The target is an aspartic protease from Ralstonia, possibly just one domain of it.

Target sequence: MKITKITGKKSFLFAVATAGMLIAGYASAQQSVELTGKNLTANCVRFYVNGNQDVKPGDTRLLGTVKSKQTFMGSIFKSRTCGGAAIQNFWYTTNTAAKQTWNPPYAAKN

Starting nanobody, numbered sequentially along the chain: QVQLQESGGGLVQAGGSLRLSCATSTHSFSKYVFAWFRQAPGKEREFVAVLGSLGGRADYANSVKNRFTISRDNAKNTVYLQMNSLKPEDTAVYYCAAVRSYAISLESENYDNWGQGTQVTVSS

The predicted pose of the binder on its target:
């Protein structure tokens, strides 16, 4: 039985009746992760994470706690204050790292 | 909370097409992420397609890419799944799901509003 060695690490897996549930749940569970937005562009950036969060050029902002395996949108604005229309949208999919930083992809690309 | 009602399922021959509809009852239709999931007999419910609330982003399961298209009609508060080049493997109950969110997810646990499902049967 593949469980005996694993039950020695019971903080990870459990008794026969519940072991299968814990293995399946553990393997498939989304995690809470901390997401930071870091705007290295010359433009104002809006991160659509836990509300609209505007980040000025050069600034970094803790966007908050979100779940892993979610895909969020951000927008780049021509102005330095996020006024007017967005000129580009971009996307980030959270992974399982407990802390992650999202850098807008505004570089040499159009 | 939003109520969801699927329609448009039925029996179709392989290679055929169907369009599923998901009618919604909400004032905030544009704030919702909508997804289609399906469940074949004896299988777990699986992701099919998702349409984000922002920027028009859509994602698809690999098994349906280039054959299925998710879309929305804001005037009718309705989400569609256009299914082309249908295969027997597409036979399942199709469910519309929704969540009020900025984020797209492929995980069924992220959706808190579900329709009753509509049967699609693809014969060879």
């Amino acid at each position: 039985m593949k469980i005996t060695k694993i039950t020695g690490k019971k903080s990870f897996l459990f008794a026969v009746a519940t072991a299968g549930m814990l293995i399946a749940g553990y393997a498939s569970a989304q995690q809470s992760v901390e997401l930071t937005g870091k705007n290295l562009t010359a433009n104002c950036v809006r991160f659509y994470v836990n509300g609209n969060q505007d980040v000025k050029p050069g600034d970094t902002r803790l966007l908050g706690t979100v779940k892993s395996k979610q895909t969020f949108m951000g927008s780049i604005f021509k102005s330095r204050t996020c006024g007017g229309a967005a000129i580009q949208n971009f996307w980030y999919t959270t992974n399982t790292a407990a802390k992650q930083t999202w850098n807008p992809p505004y570089a040499a690309k159009n | 909370q939003v109520q969801l009602q699927e329609s448009g399922g039925g029996l179709v021959q392989a290679g055929g097409s169907l369009r599923l509809s998901c009618a919604t009852s909400t004032h905030s239709f544009s704030k919702y992420v909508f997804a289609w999931f399906r469940q074949a007999p004896g299988k777990e419910r699986e992701f099919v397609a998702v349409l984000g609330s922002l920027g028009g982003r859509a994602d698809y399961a690999n098994s349906v890419k280039n054959r299925f298209t998710i879309s929305r009609d804001n005037a009718k508060n309705t989400v569609y799944l256009q299914m082309n080049s249908l295969k027997p493997e597409d036979t399942a109950v199709y469910y519309c799901a929704a969540v009020r969110s900025y984020a797209i997810s492929l995980e069924s646990e992220n959706y808190d509003n579900w329709g009753q499902g509509t049967q699609v049967t693809v014969s060879s």

All structures and binding outcomes here are computed, and none has been measured.

## Variant 1: L54Y/R57K

Problem: In the binder's CDR2 loop, L54 rests against the target's Y48 and M73, and R57 against its W91. What does L54Y/R57K do?

Solution: It comes out far behind the starting design in the prediction, with no reliable placement on the target. Tyrosine may be too bulky, or lysine may miss arginine's flat tip, which suits an aromatic ring.

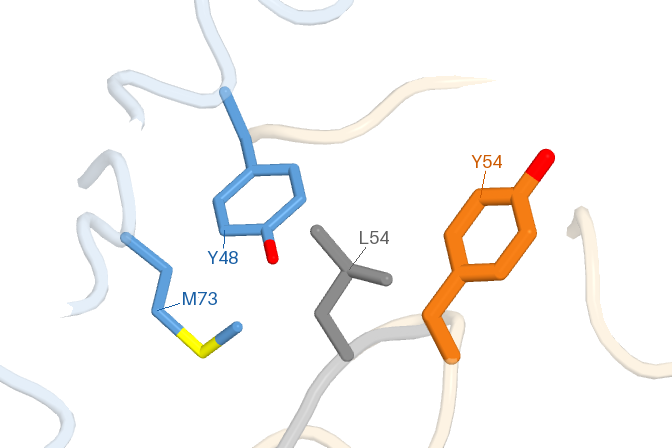
L54Y beside target Y48 and M73, overlaid on the earlier pose, with the old side chain gray, the new one orange and the target's residues blue. The close-ups each come from a single predicted structure, whose polar contacts are dashed; the text follows the consensus of the predictions, so the two can differ.

## Variant 2: L54I/S108D

Problem: Binder L54 touches target Y48 and M73, while S108, in CDR3, has no steady partner. How does L54I/S108D fare?

Solution: Computed binding goes up, making this the best design so far. The pose shifts, I54 keeps the same neighbors, and both D108 and the binder's E107 form salt bridges with target K9. Charge pairing is a plausible reason, though isoleucine may contribute too.

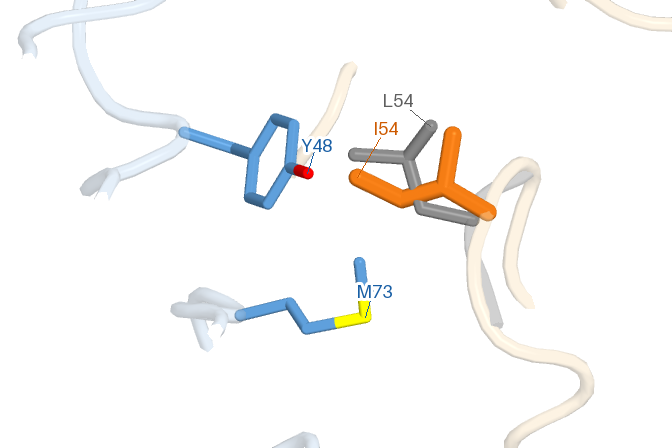
L54I with target Y48 and M73, the old binder overlaid on the new pose.

## Variant 3: Y102Q/E109D

Problem: In CDR3, Y102 lies against the target's Y48 and G51 and hydrogen-bonds to its N52, while E109 leans on target Q30. What comes of Y102Q/E109D?

Solution: The variant is predicted to bind more tightly, and both edits carry forward. Q102 keeps tyrosine's contacts and adds hydrogen bonds to the backbone of target N50 and G51, so a flexible amide seems to suit this loop. D109 only grazes the target, but the binder's S105, E107 and N110 gain contacts at target A29 and Q30. Either edit could be responsible.

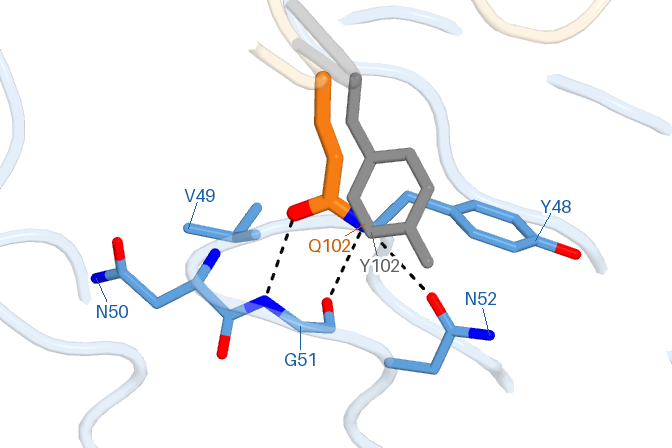
Y102Q beside the target stretch from Y48 to N52.

## Variant 4: A103V/I104V

Problem: CDR3's A103 sits against target Q70 and F72. Its neighbor I104 touches target T71 and pairs with it backbone to backbone. What happens with A103V/I104V?

Solution: The calculation strongly disfavors it and finds no convincing pose. Valine could crowd position 103, cover too little of the target at 104, or both.

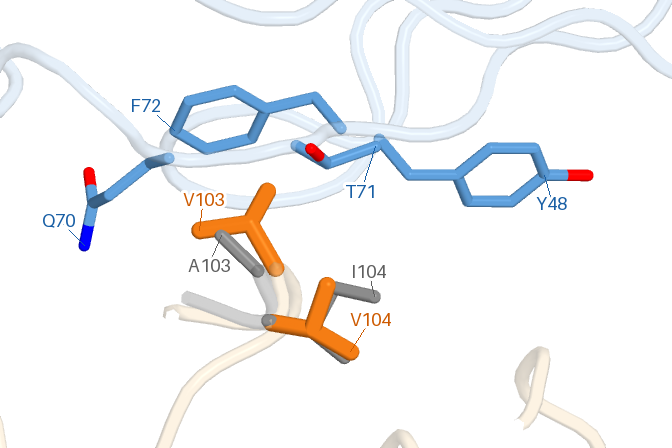
A103V/I104V overlaid on the earlier pose, near target Q70, T71 and F72.

## Variant 5: R57W/S105D

Problem: Binder R57 touches target W91, and CDR3's S105 hydrogen-bonds to target Q30 and the backbone of K69. Where does R57W/S105D land?

Solution: Far behind in the prediction. The pose moves, with W57 touching target T71 and W91, and D105 bonding to Q30 and Q70 but not the K69 backbone. Binder N110 gains a bond to target K67, yet it and E107 lose other contacts. Unlike serine, a charged aspartate cannot donate a side-chain hydrogen bond, which may matter here.

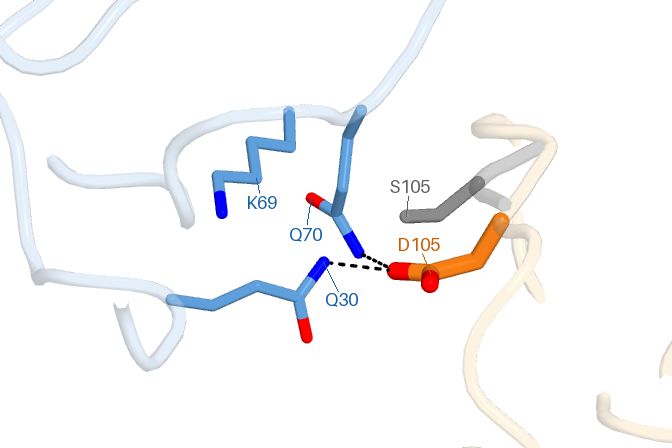
S105D among target Q30, K69 and Q70.

## Variant 6: R57S/D109W

Problem: Binder R57 lies on target W91, while D109 brushes the target's S28, A29, Q30 and K67. What is the effect of R57S/D109W?

Solution: Computed binding drops sharply, and no trustworthy pose emerges. Serine is probably too short to cover W91, and tryptophan may be too large for the space around 109.

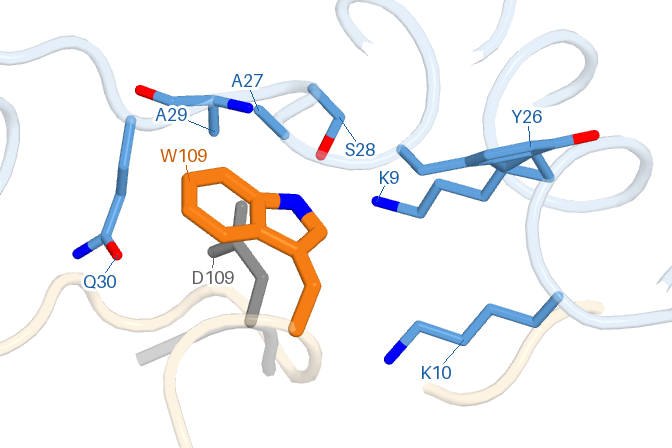
D109W overlaid on the earlier pose, near target K9, K10 and Y26 through Q30.

## Variant 7: Q102Y/N110D

Problem: Binder Q102 engages target Y48 and N50 through N52. Further along CDR3, N110 touches target Q30 and hydrogen-bonds to it and Q70. How does Q102Y/N110D compare?

Solution: It is predicted to bind much more weakly. D110 keeps its hydrogen bonds and adds a salt bridge to target K67, but the pose shifts. Y102 lacks glutamine's bonds to the target backbone, and binder I104, S105 and E107 each lose contact. The new charge pair apparently cannot offset those losses.

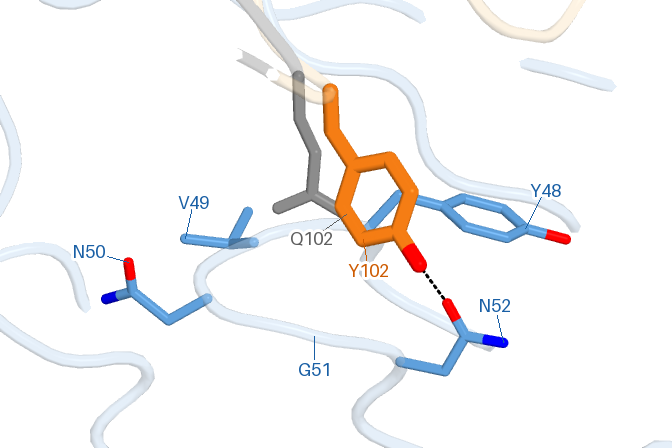
Q102Y alongside target residues Y48 to N52.

## Variant 8: G55A/D109N

Problem: CDR2's G55 just reaches target M73, and D109 skims target S28 through Q30 and K67. What does G55A/D109N bring?

Solution: This variant comes out behind in the prediction. A55 now rests on M73, but N109 only grazes Q30, and binder S105, E107 and N110 lose contacts at target A29 and Q30. Aspartate may help hold this part of CDR3 in place, though the alanine could also be at fault.

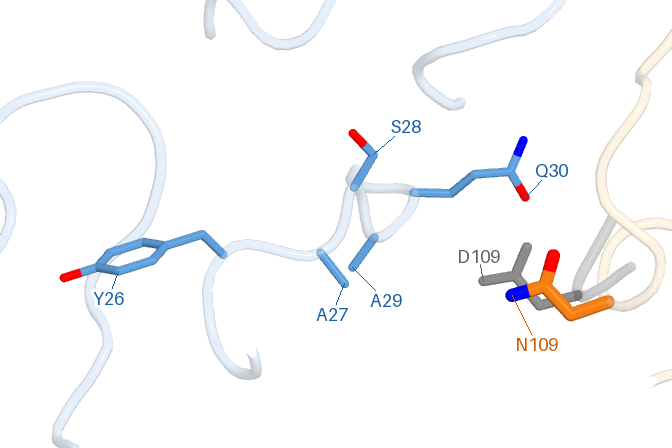
D109N next to target residues Y26 to Q30.

## Variant 9: I104V/D109A

Problem: Binder I104 pairs with target T71, and D109 sits lightly against the target around Q30. What follows when I104V/D109A shortens both?

Solution: The variant is heavily disfavored by the calculation, with no dependable pose. Less surface at 104 or the missing carboxylate at 109 could each loosen CDR3.

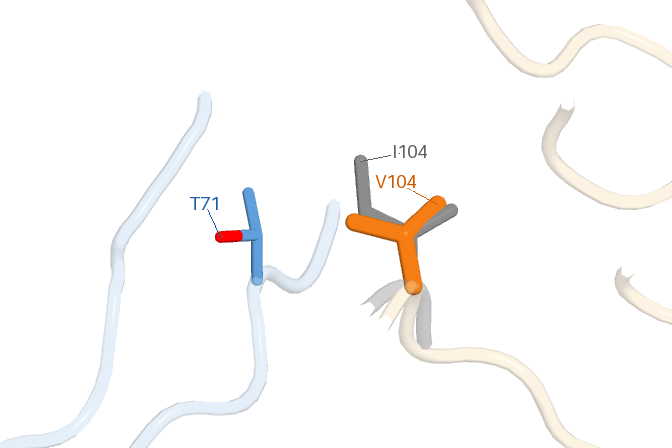
I104V overlaid on the earlier pose, beside target T71.

## Variant 10: Q102E/D108H

Problem: Binder Q102 hydrogen-bonds to the target loop around G51, and D108 forms a salt bridge with target K9. How does Q102E/D108H turn out?

Solution: Predicted binding is far weaker, and the binder's placement is uncertain. Glutamate lacks glutamine's hydrogen-bond donor, while histidine removes the negative charge facing K9. Either could explain the drop.

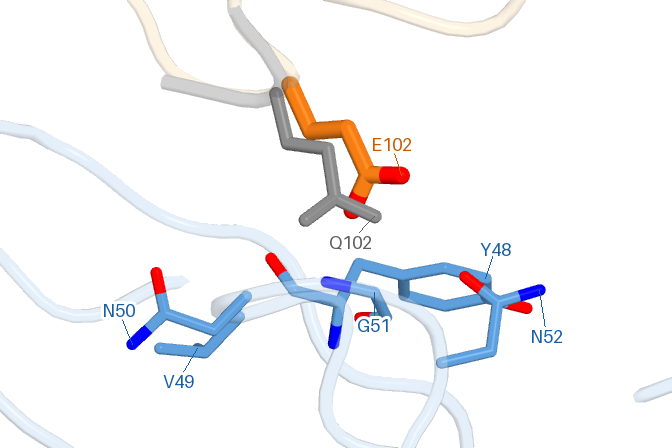
Q102E overlaid on the earlier pose, with target residues Y48 to N52.

## Variant 11: I104Y

Problem: Binder I104 lies against target T71, their backbones hydrogen-bonded. What does I104Y do on its own?

Solution: It is favored by the calculation and becomes the best design so far. Y104 keeps the same backbone pairing and the same partner, so its contacts do not explain the gain. Perhaps the ring covers T71 better or steadies the loop.

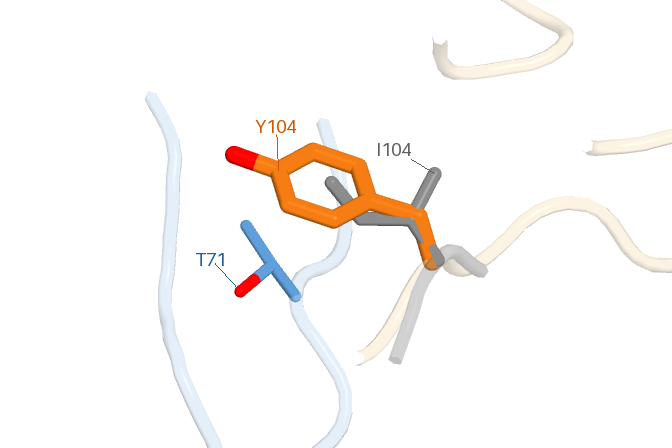
I104Y next to target T71.

## Variant 12: R57L/Y104L

Problem: The binder's R57 and Y104 rest on target W91 and T71, respectively. What happens when R57L/Y104L puts leucine at both?

Solution: Computed binding falls steeply. Both leucines keep their partners, and the backbone pairing survives. However, binder S105 loses its hold on target K69 and Q70, and E107 leaves target A29. The original side chains may help position the rest of the interface.

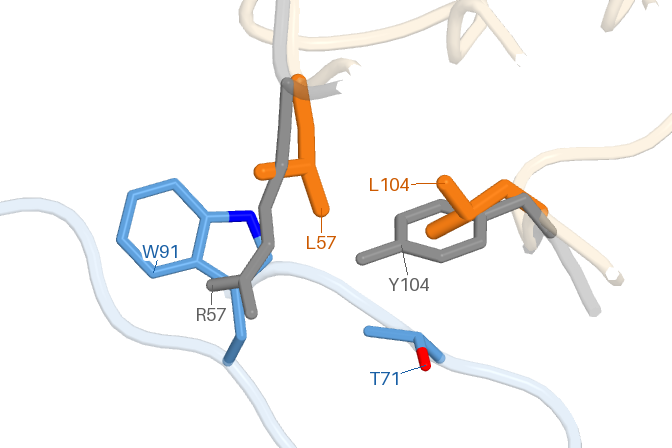
Y104L and R57L with target T71 and W91.

## Variant 13: A103G

Problem: The methyl group of binder A103 sits by target Q70 and F72. What if A103G removes it?

Solution: The variant falls far behind in the prediction and yields no credible pose. This single edit probably costs both a snug contact and some stiffness, right beside the backbone pairing at 104.

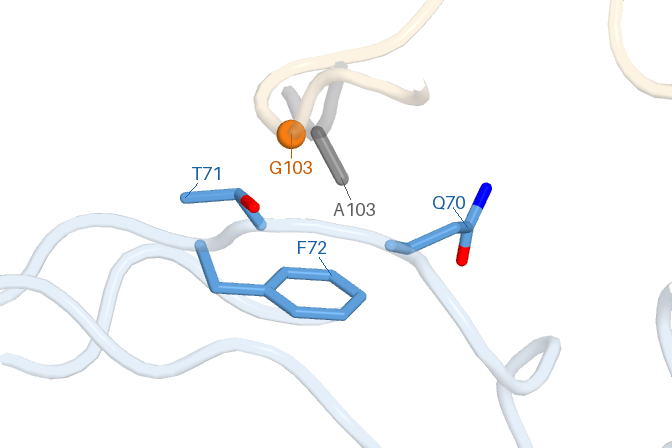
A103G overlaid on the earlier pose, by target Q70, T71 and F72.

## Variant 14: A103H

Problem: Binder A103 meets target Q70 and F72 with only a small side chain. How does the larger ring of A103H fare?

Solution: Much weaker binding is predicted. H103 touches both residues and adds a hydrogen bond to Q70, but binder Q102 loses target Y48 and the N50 backbone, and S105 no longer rests on Q70. Together with the glycine and valine variants, this suggests a site sized for alanine.

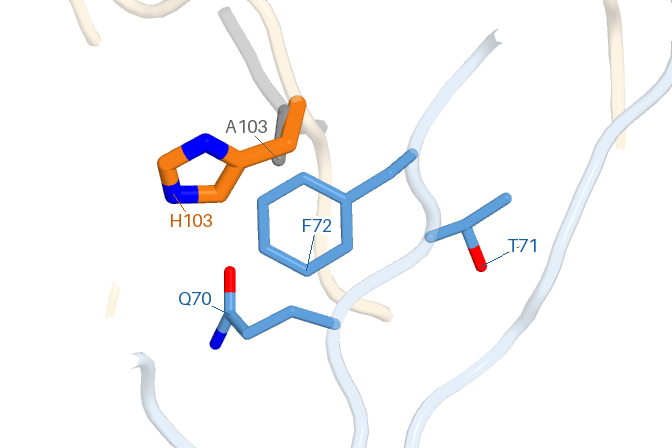
A103H against target Q70, T71 and F72.

## Variant 15: Q102H/N110L

Problem: Binder Q102 touches target Y48 and bonds to N50 through N52, while N110 bonds to target Q30 and Q70. What results from Q102H/N110L?

Solution: The calculation disfavors it by a wide margin. H102 retains only Y48, L110 hardly reaches either partner, and binder S105 slips off Q70. Losing the amides' hydrogen bonds is the likely cause, though their shares cannot be separated.

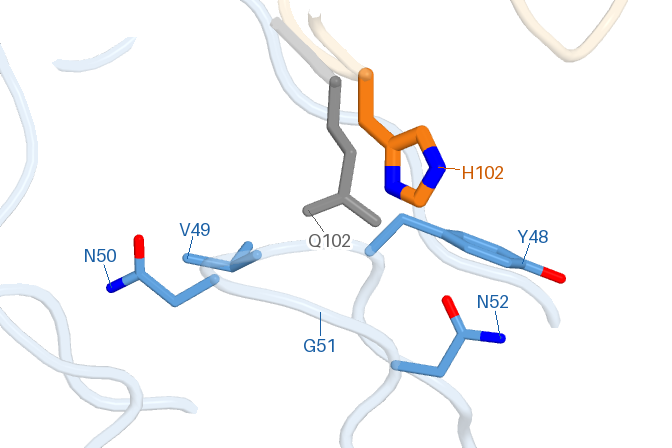
Q102H near target residues Y48 to N52.

## Variant 16: G55R/R57N

Problem: In CDR2, G55 grazes target M73 and R57 lies on target W91. How does G55R/R57N, which relocates the arginine, perform?

Solution: Computed binding goes far down, without a reliable pose. Arginine may not fit where glycine was, and asparagine may cover too little of W91.

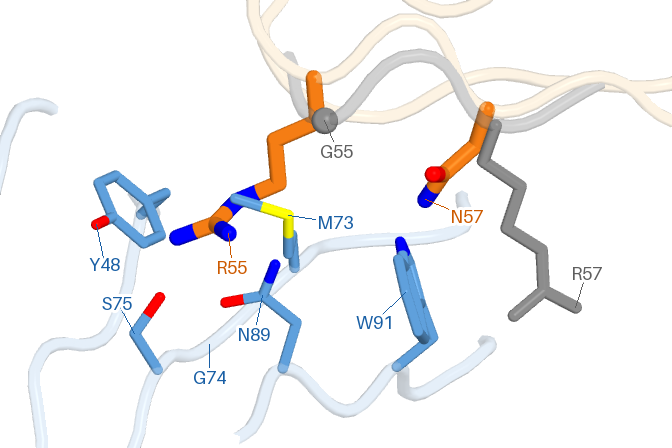
G55R/R57N overlaid on the earlier pose, near target Y48, M73 and W91.

## Variant 17: L106Y/D109N

Problem: CDR3's L106 just brushes target K69. In the best design so far, D109 now sits closer to the target, hydrogen-bonding to S28 and the backbone of A29 and Q30. What does L106Y/D109N change?

Solution: It trails by a long way in the prediction. Y106 finds no steady partner, N109 loses those bonds, and binder S105, E107 and N110 lose packing contacts. A carboxylate accepts backbone hydrogen bonds better than an amide does, which could explain this, but tyrosine may share the blame.

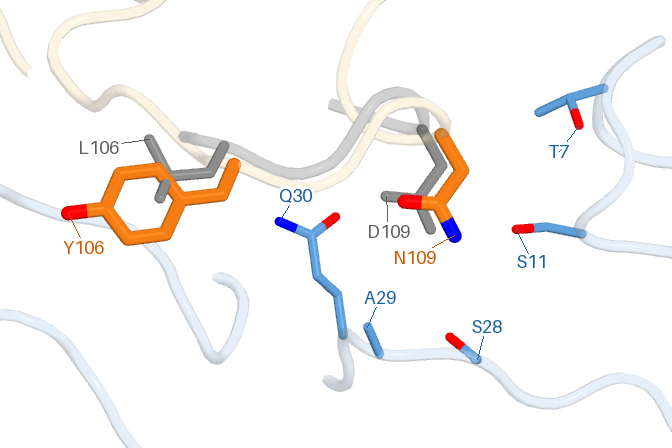
D109N and L106Y with target T7, S11 and S28 through Q30.

## Variant 18: R57E/A103V

Problem: Binder R57 touches target W91, and A103 touches target Q70 and F72. What is the effect of R57E/A103V?

Solution: The variant is predicted to bind far more weakly, and its pose is unresolved. Glutamate gives up the positive charge that suits a tryptophan face, and valine may again crowd position 103.

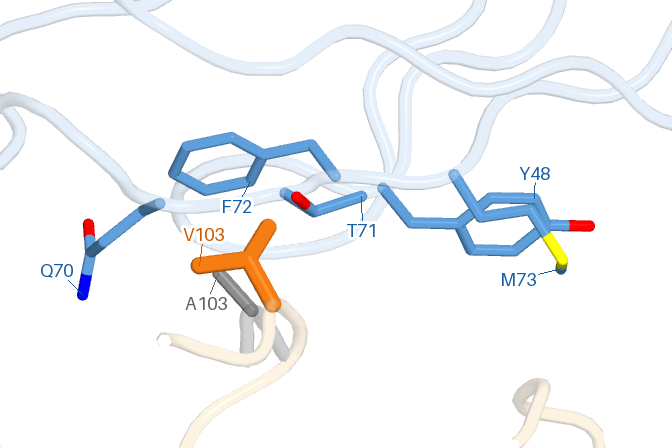
A103V overlaid on the earlier pose, with target Y48 and Q70 through M73.

## What this target wants

The overall best is variant 11, carrying L54I/Y102Q/I104Y/S108D/E109D. It comes out far ahead of the start in the prediction, with a confidently modelled interface.

Final sequence: QVQLQESGGGLVQAGGSLRLSCATSTHSFSKYVFAWFRQAPGKEREFVAVLGSIGGRADYANSVKNRFTISRDNAKNTVYLQMNSLKPEDTAVYYCAAVRSQAYSLEDDNYDNWGQGTQVTVSS

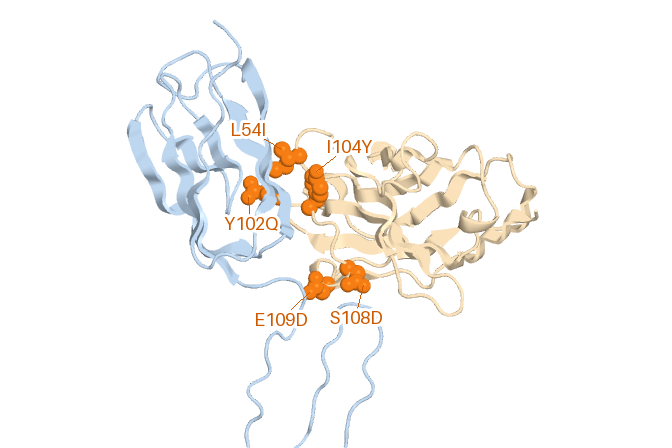
The final complex, with the target pale blue, the binder pale orange and side chains that differ from the start as orange spheres.

The predictions favor a CDR3 that lies along the target's Q70 to F72 strand. Single edits give the clearest evidence: alanine at binder position 103 beats both glycine and histidine, and tyrosine at 104, paired with target T71, beats isoleucine.

The other preferences come from paired edits and are less certain. The calculation favors glutamine at 102 for the target loop around G51, and serine at 105, aspartate at 109 and asparagine at 110 for hydrogen bonds around target Q30. Acidic side chains suit the nearby lysines: binder E107 ends up paired with target K10 and K69, although D108's earlier bridge to K9 is absent from the final model.

In CDR2, the predictions favor an aliphatic residue such as isoleucine at 54, against target Y48 and M73, and arginine at 57, against W91. Every variant that replaces R57 falls far behind in the prediction. Avoid that replacement, resizing A103, and gaining one contact at the expense of the hydrogen bonds around it.